# Fitting a minibinder to a DUF3533 domain

How does a small protein grip a surface that is partly oily and partly polar? The site on the DUF3533 domain-containing protein of Bacillus swezeyi sets a leucine and a proline beside hydroxyl groups, a histidine and charged side chains. A binder has to cover the nonpolar parts without stranding polar groups away from water.

Target sequence: MVFSLPLIPSIHPTPKNLPIAIINEDQGVELPGQGKINVGADIVFQIKNAQQAEESTVQWIEVKNEKIVREELNERKYYAALIIPKNSSRKQSSFLTAHPAGAEVKILINQGANTMAGNTAGQMLNQVVENINQHVKEYTLTALEKQGAALKVQQAGALASPISKKTENVNETGAYSANGNAPVSLVQLL

Starting minibinder, 63 residues: SALEKLLKLQEQFKKFEASIKKAAEDDDDDDDDEFFDEEFYEDMKAIYEEMMDKLKEELEEEN

All structures and binding outcomes here come from computer prediction, not from measurement.

The binder has two helices. At the start, its L9, F13, F16, M44 and Y48 surround the target's P32, which sits in a loop. Binder F40 lies against the target helix bearing R90, S93 and S94, while binder E39 and D43 reach the following loop, around target T97 and H99. Substitutions always refer to the binder, and each round starts from, and is compared with, the best design so far.

## Helix 1 and the proline loop

Round 1. F16Y+D33N+K54A is predicted to be highly detrimental to binding. In helix 1, binder F16 covers target E30, L31 and P32, and tyrosine adds a hydroxyl that may be awkward to bury there. In helix 2, binder D33, hydrogen-bonded to target N87, loses its charge, and the peripheral K54 is shortened. The variant has no reliable docked position, and blame cannot be divided among the three.

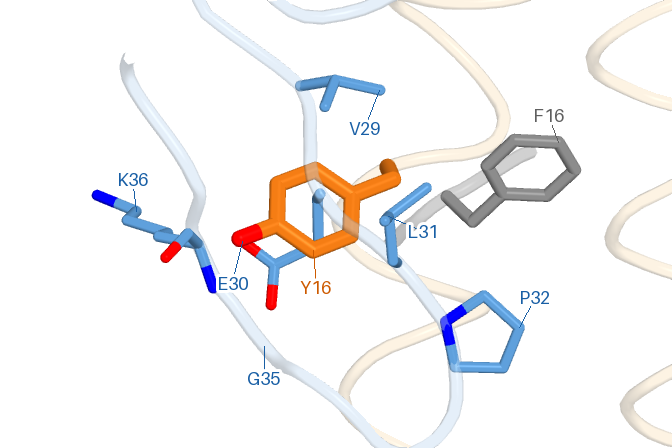
F16Y, overlaid on the earlier design's pose near target E30, L31 and P32, with the old side chain gray, the new one orange and target residues blue. Throughout, dashed lines are the polar contacts of just the one model drawn; the text follows the consensus of the predictions, so the two can differ.

Round 2. On this prediction, L9F+E34D+D43E would make binding much weaker. Binder L9 rests on target P32, E34 has no lasting contact, and D43 hydrogen-bonds to target T97 and H99. Glutamate keeps the charge but adds a carbon, so it could overshoot those partners, while phenylalanine could crowd the proline. With no dependable model of the complex, both remain guesses.

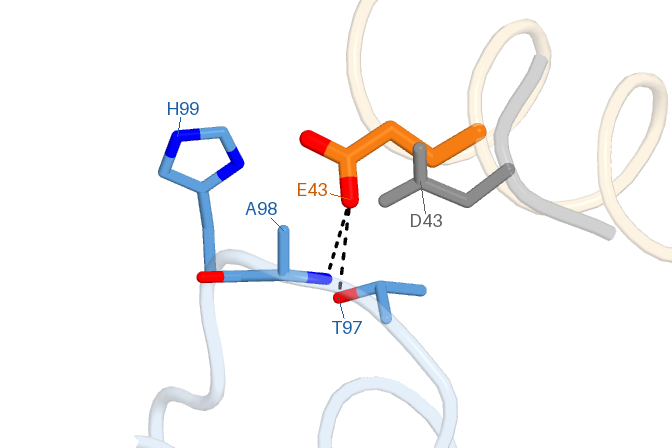
D43E beside target T97, A98 and H99.

Round 3. The L9R variant is expected to bind less avidly than the best design so far. Leucine offers target P32 a compact hydrocarbon surface, whereas arginine brings a charge that proline cannot pair with. The binder no longer docks convincingly, and since this substitution stands alone, it suggests that position 9 is poorly suited to a long, charged side chain.

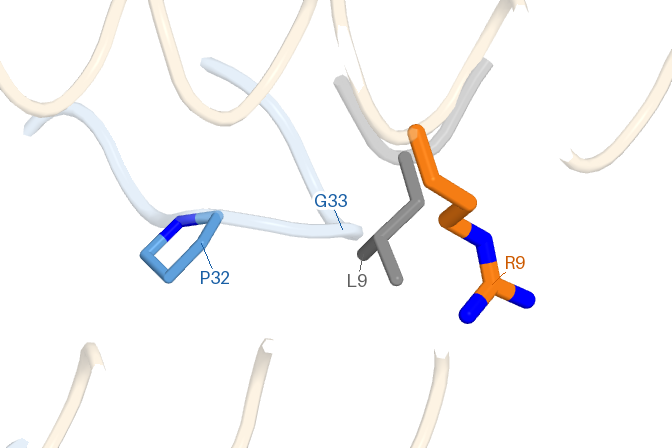
L9R beside target P32 and G33.

Round 4. With Q12E+F36W, predicted binding is essentially unaffected. Glutamate keeps binder Q12's hydrogen bond to the backbone of target G33, though not its packing there. Tryptophan reaches target R90, K91 and S94, where binder F36 has no consistent contact. The effects may cancel or both be small, but added contact does not guarantee a better design. Neither substitution is kept.

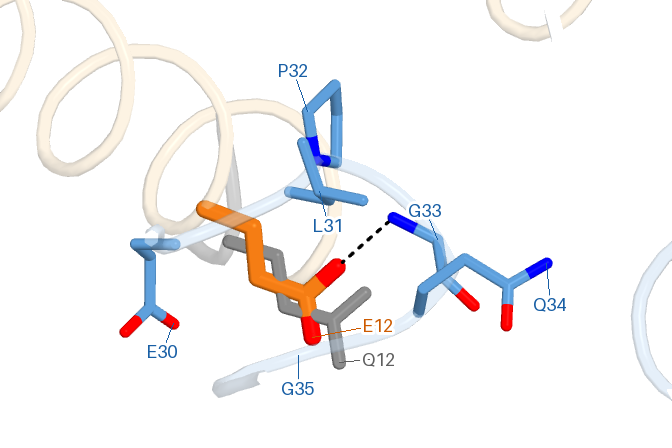
Q12E beside the target stretch from E30 to G35.

## Where the two helices meet the target

Round 5. S19Y+F40N+D43H is expected to be severely detrimental to binding. Binder F40 spreads its ring across target R90, S93, S94 and T97, a surface that the smaller, polar asparagine can hardly cover. Histidine removes the carboxylate facing target T97 and H99, and tyrosine adds bulk where binder S19 only grazes target E30. No credible binding arrangement emerges, and any of these could be responsible.

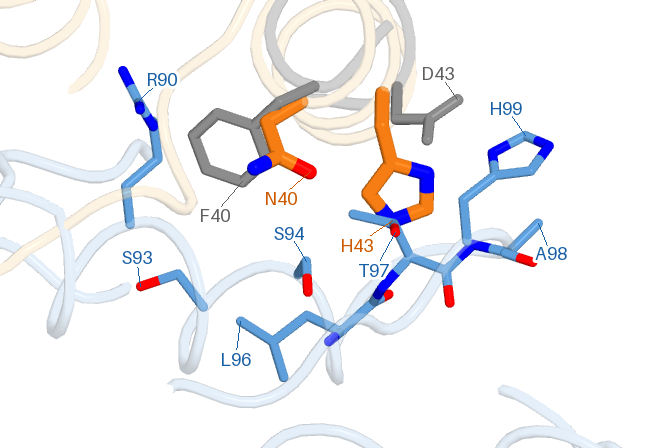
D43H and F40N, overlaid on the earlier design's pose near target R90, S93, S94, T97 and H99.

Round 6. F16R+D43S is predicted to make binding much weaker. Arginine might seem a match for target E30, but it replaces a ring that also covers the nonpolar target L31 and P32. Serine is probably too short to reproduce both hydrogen bonds of binder D43. Both sides of the site are disturbed at once, and the binder's placement becomes uncertain.

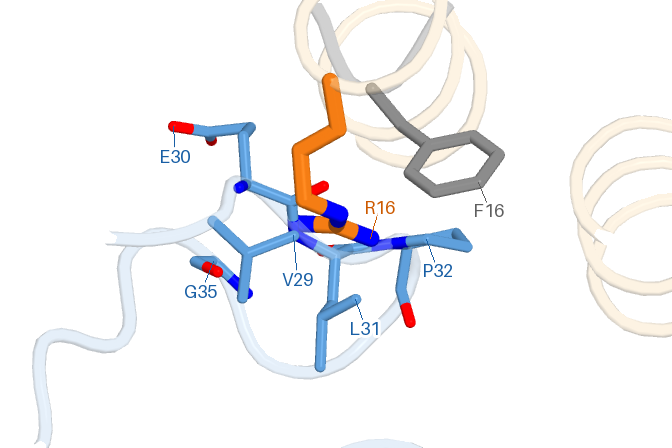
F16R, overlaid on the earlier design's pose near target V29, E30, L31 and P32.

Round 7. The M44S+M51G variant is predicted to bind far less avidly than the best design so far. Binder M44 presses on target P32, and M51 brushes target P32 and G33. The prediction finds no settled complex. Trimming both methionines plausibly leaves a gap beside the proline, and glycine may also loosen helix 2.

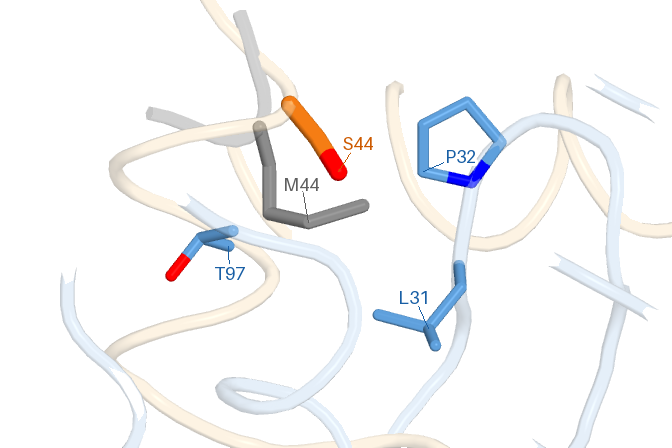
M44S, overlaid on the earlier design's pose near target L31, P32 and T97.

Round 8. With F13V+D27Q, predicted binding suffers. Valine is nonpolar but lacks the reach of binder F13, whose ring meets target P32. Glutamine removes the salt bridge from binder D27, at the end of helix 1, to target K86. Either loss could explain why the variant cannot be placed reliably. The starting design remains the best so far.

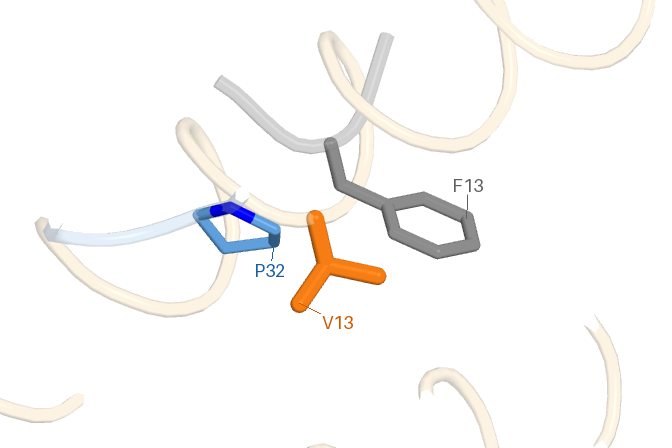
F13V beside target P32.

Round 9. M44I+I47M is predicted to be highly beneficial for binding. Where binder M44 meets only target P32, isoleucine meets both L31 and P32. Position 47 stays at the margin, near target L96 and T97. Elsewhere, binder Q12 gains contact with target P32, F16 with target V29, and F36 with target R90.

A branched, less flexible side chain at position 44 may seat the binder more snugly, although neither substitution is tested alone. Both are carried forward into the new best design so far.

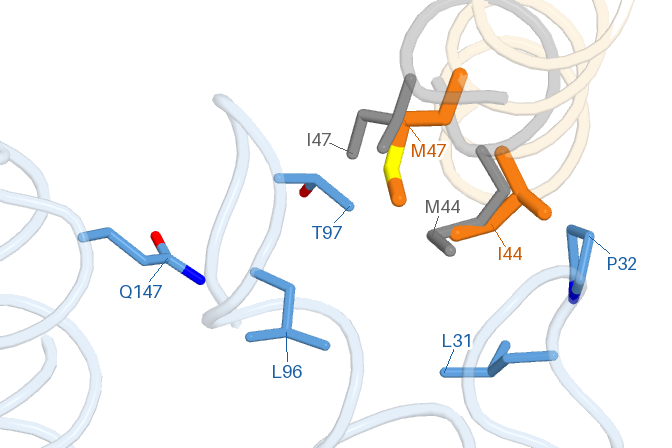
M44I and I47M beside target L31, P32, L96 and T97.

Round 10. On this prediction, L9W+D43E would make binding much weaker. A bulky indole replaces the leucine on target P32, and the acid facing target T97 and H99 is lengthened. No trustworthy complex results. As in round 2, an aromatic at position 9 arrives together with D43E, so their effects remain entangled.

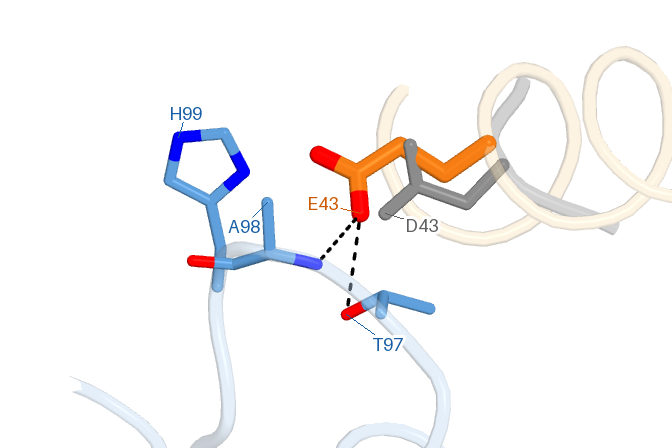
D43E beside target T97, A98 and H99.

Round 11. The Q12H+D26W+Y48L variant is expected to bind far less avidly than the best design so far. Binder Q12 now lies against target E30 and P32 while bonding to the backbone of target G33, a geometry histidine may not match. Leucine removes the binder Y48 ring from target P32, and tryptophan replaces an aspartate that only skims target K86. The docking is too uncertain to single out a cause.

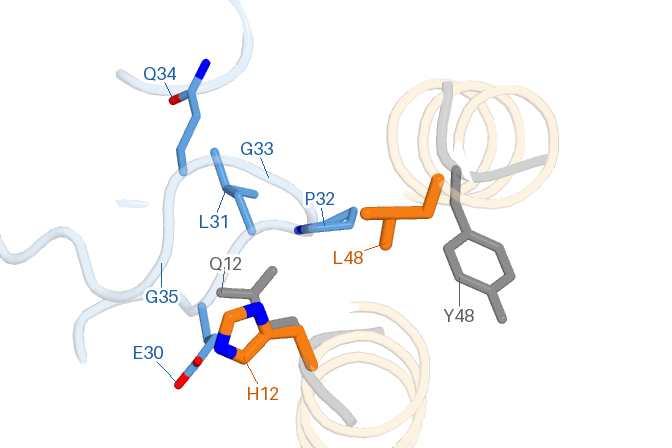
Q12H and Y48L, overlaid on the earlier design's pose near target E30, L31, P32 and G33.

## The basic patch and the histidine loop

Round 12. With F36V, predicted binding is about unchanged. By now binder F36 lies against target R90, K91, S94 and A101, and valine gives up all of that. However, the neighboring binder F35 takes up contact with target R90, K91 and A101. One ring apparently stands in for another, which would explain how a well-connected residue can be dispensable. The substitution is not kept.

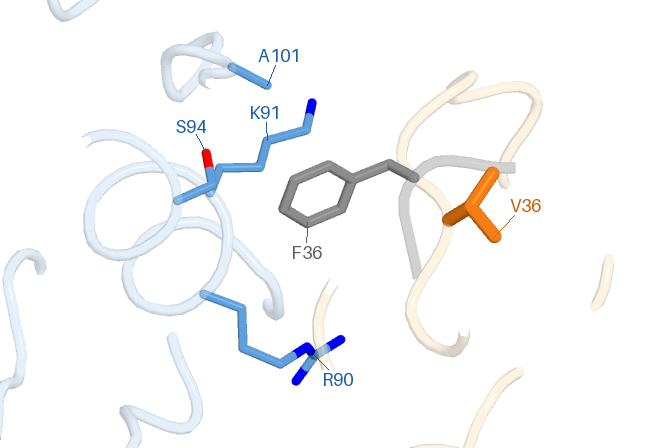
F36V beside target R90, K91, S94 and A101.

Round 13. E39S is expected to be detrimental to binding. Binder E39 both hydrogen-bonds to target H99 and lies against it, whereas serine hardly reaches it. This lone substitution suggests that being polar is not enough: the side chain also needs the length, and perhaps the charge, to engage the histidine.

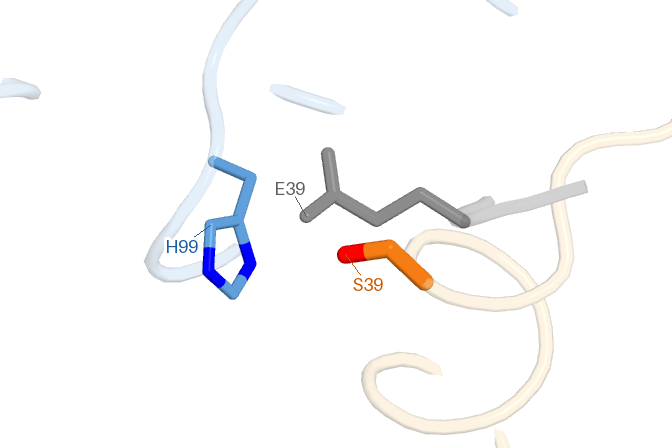
E39S beside target H99.

Round 14. Q12M+F36A+E39D is predicted to make binding weaker. Methionine rests on target P32 and G33, but the backbone hydrogen bond is gone. Alanine vacates the basic patch, where binder F35 again steps in against target R90 and K91, and binder D26 gains a backbone hydrogen bond with target K86. Aspartate keeps the charge at position 39 yet loses target H99. That fits a need for length, though the other substitutions may contribute.

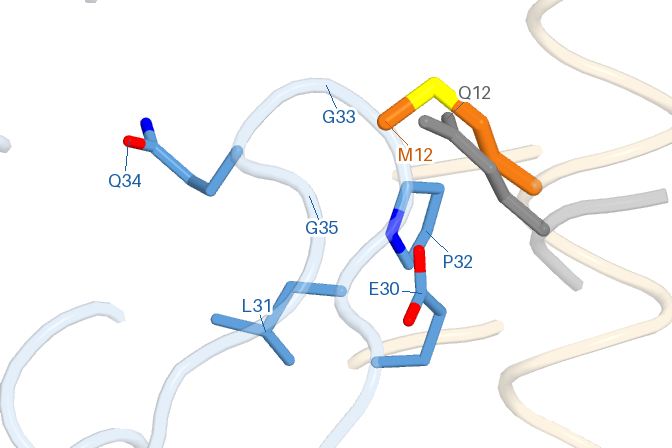
Q12M beside the target stretch from E30 to G35.

Round 15. The D33E+D37L+M47K variant is predicted to bind more avidly than the best design so far. At this stage binder D33 bonds to target N87 and forms a salt bridge with target K91. The longer glutamate keeps both and adds a bridge to target R90, which binder D37 gives up on becoming leucine. Lysine turns the marginal position 47 into a hydrogen-bond donor to the backbone of target L96, and binder D27 regains its bridge to target K86.

One acid spanning two positive charges is a plausible source of the gain, but the credit belongs to the group. All three are carried forward.

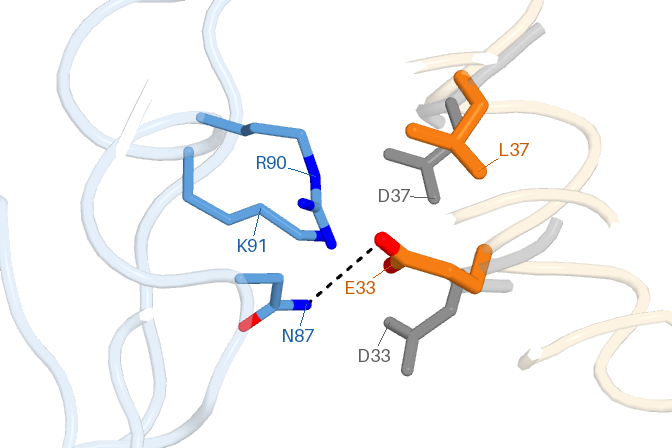
D33E and D37L beside target N87, R90 and K91.

## The edge and center of the interface

Round 16. With S19G, predicted binding improves. Neither serine nor glycine at this helix 1 position has any steady contact with the target, and glycine usually destabilizes helices. The contacts do not explain the result. S19G is carried forward.

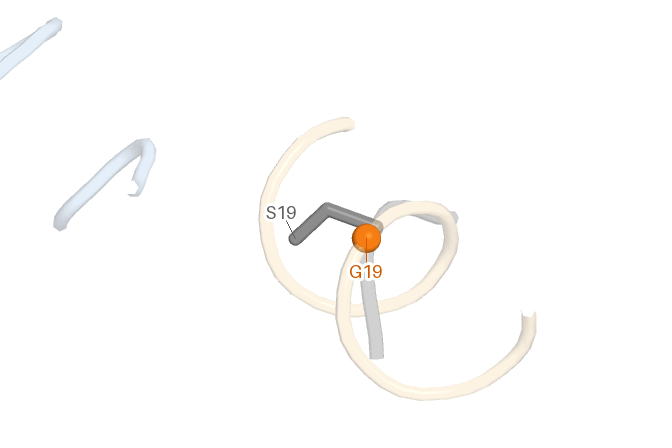
S19G, with no target residue close enough to be drawn.

Round 17. F16R+F36E+I44R is predicted to be highly detrimental to binding. Arginines replace binder F16, on target E30 and L31, and binder I44, on target L31 and P32. Glutamate could in principle pair with target R90 or K91, but the variant has no convincing bound position. Two charges in the nonpolar center are a reasonable suspect, though neither is isolated.

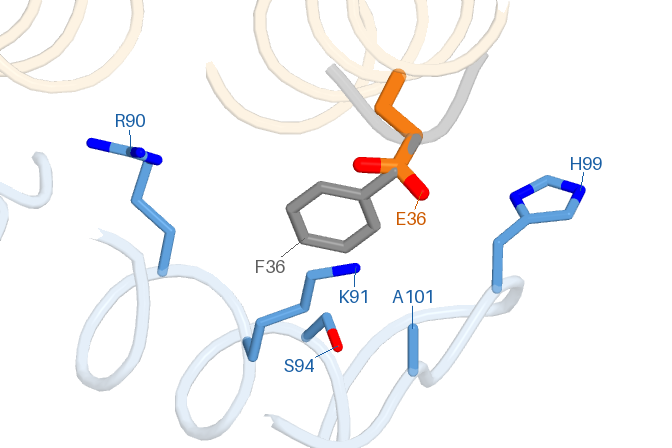
F36E, overlaid on the earlier design's pose near target R90, K91, S94 and A101.

## What this target wants

The best design overall comes from round 16. It differs from the start by S19G+D33E+D37L+M44I+I47K and is predicted to bind far better, with a confidently modelled interface.

Final sequence: SALEKLLKLQEQFKKFEAGIKKAAEDDDDDDDEEFFLEEFYEDIKAKYEEMMDKLKEELEEEN

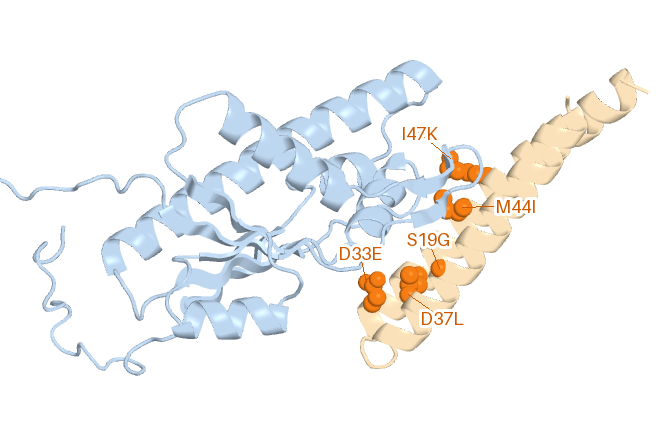
The final complex, with the target pale blue, the binder pale orange and side chains that differ from the start as orange spheres.

The predictions favor a nonpolar collar around target L31 and P32, built from binder L9, F13, F16, I44, Y48 and M51, with Q12 bonding to the backbone of target G33. Binder F40 supplies a broad ring against the target helix. Position 36 is more forgiving, at least with binder F35 next door.

Around this center, they favor polar side chains of suitable length: glutamate at binder position 33 for target N87, R90 and K91, glutamate at 39 to reach target H99, and aspartate at 43 for target T97 and H99. Binder K47 suits the rim, where in the final model it rests on target T97.

The predictions argue against putting charge into the collar, shrinking its side chains or shortening binder E39. Every variant that alters binder F16, F40 or D43 also fares poorly, though always in combination with other substitutions. The firmest warnings are those that stand alone: avoid arginine at binder position 9 and serine at 39.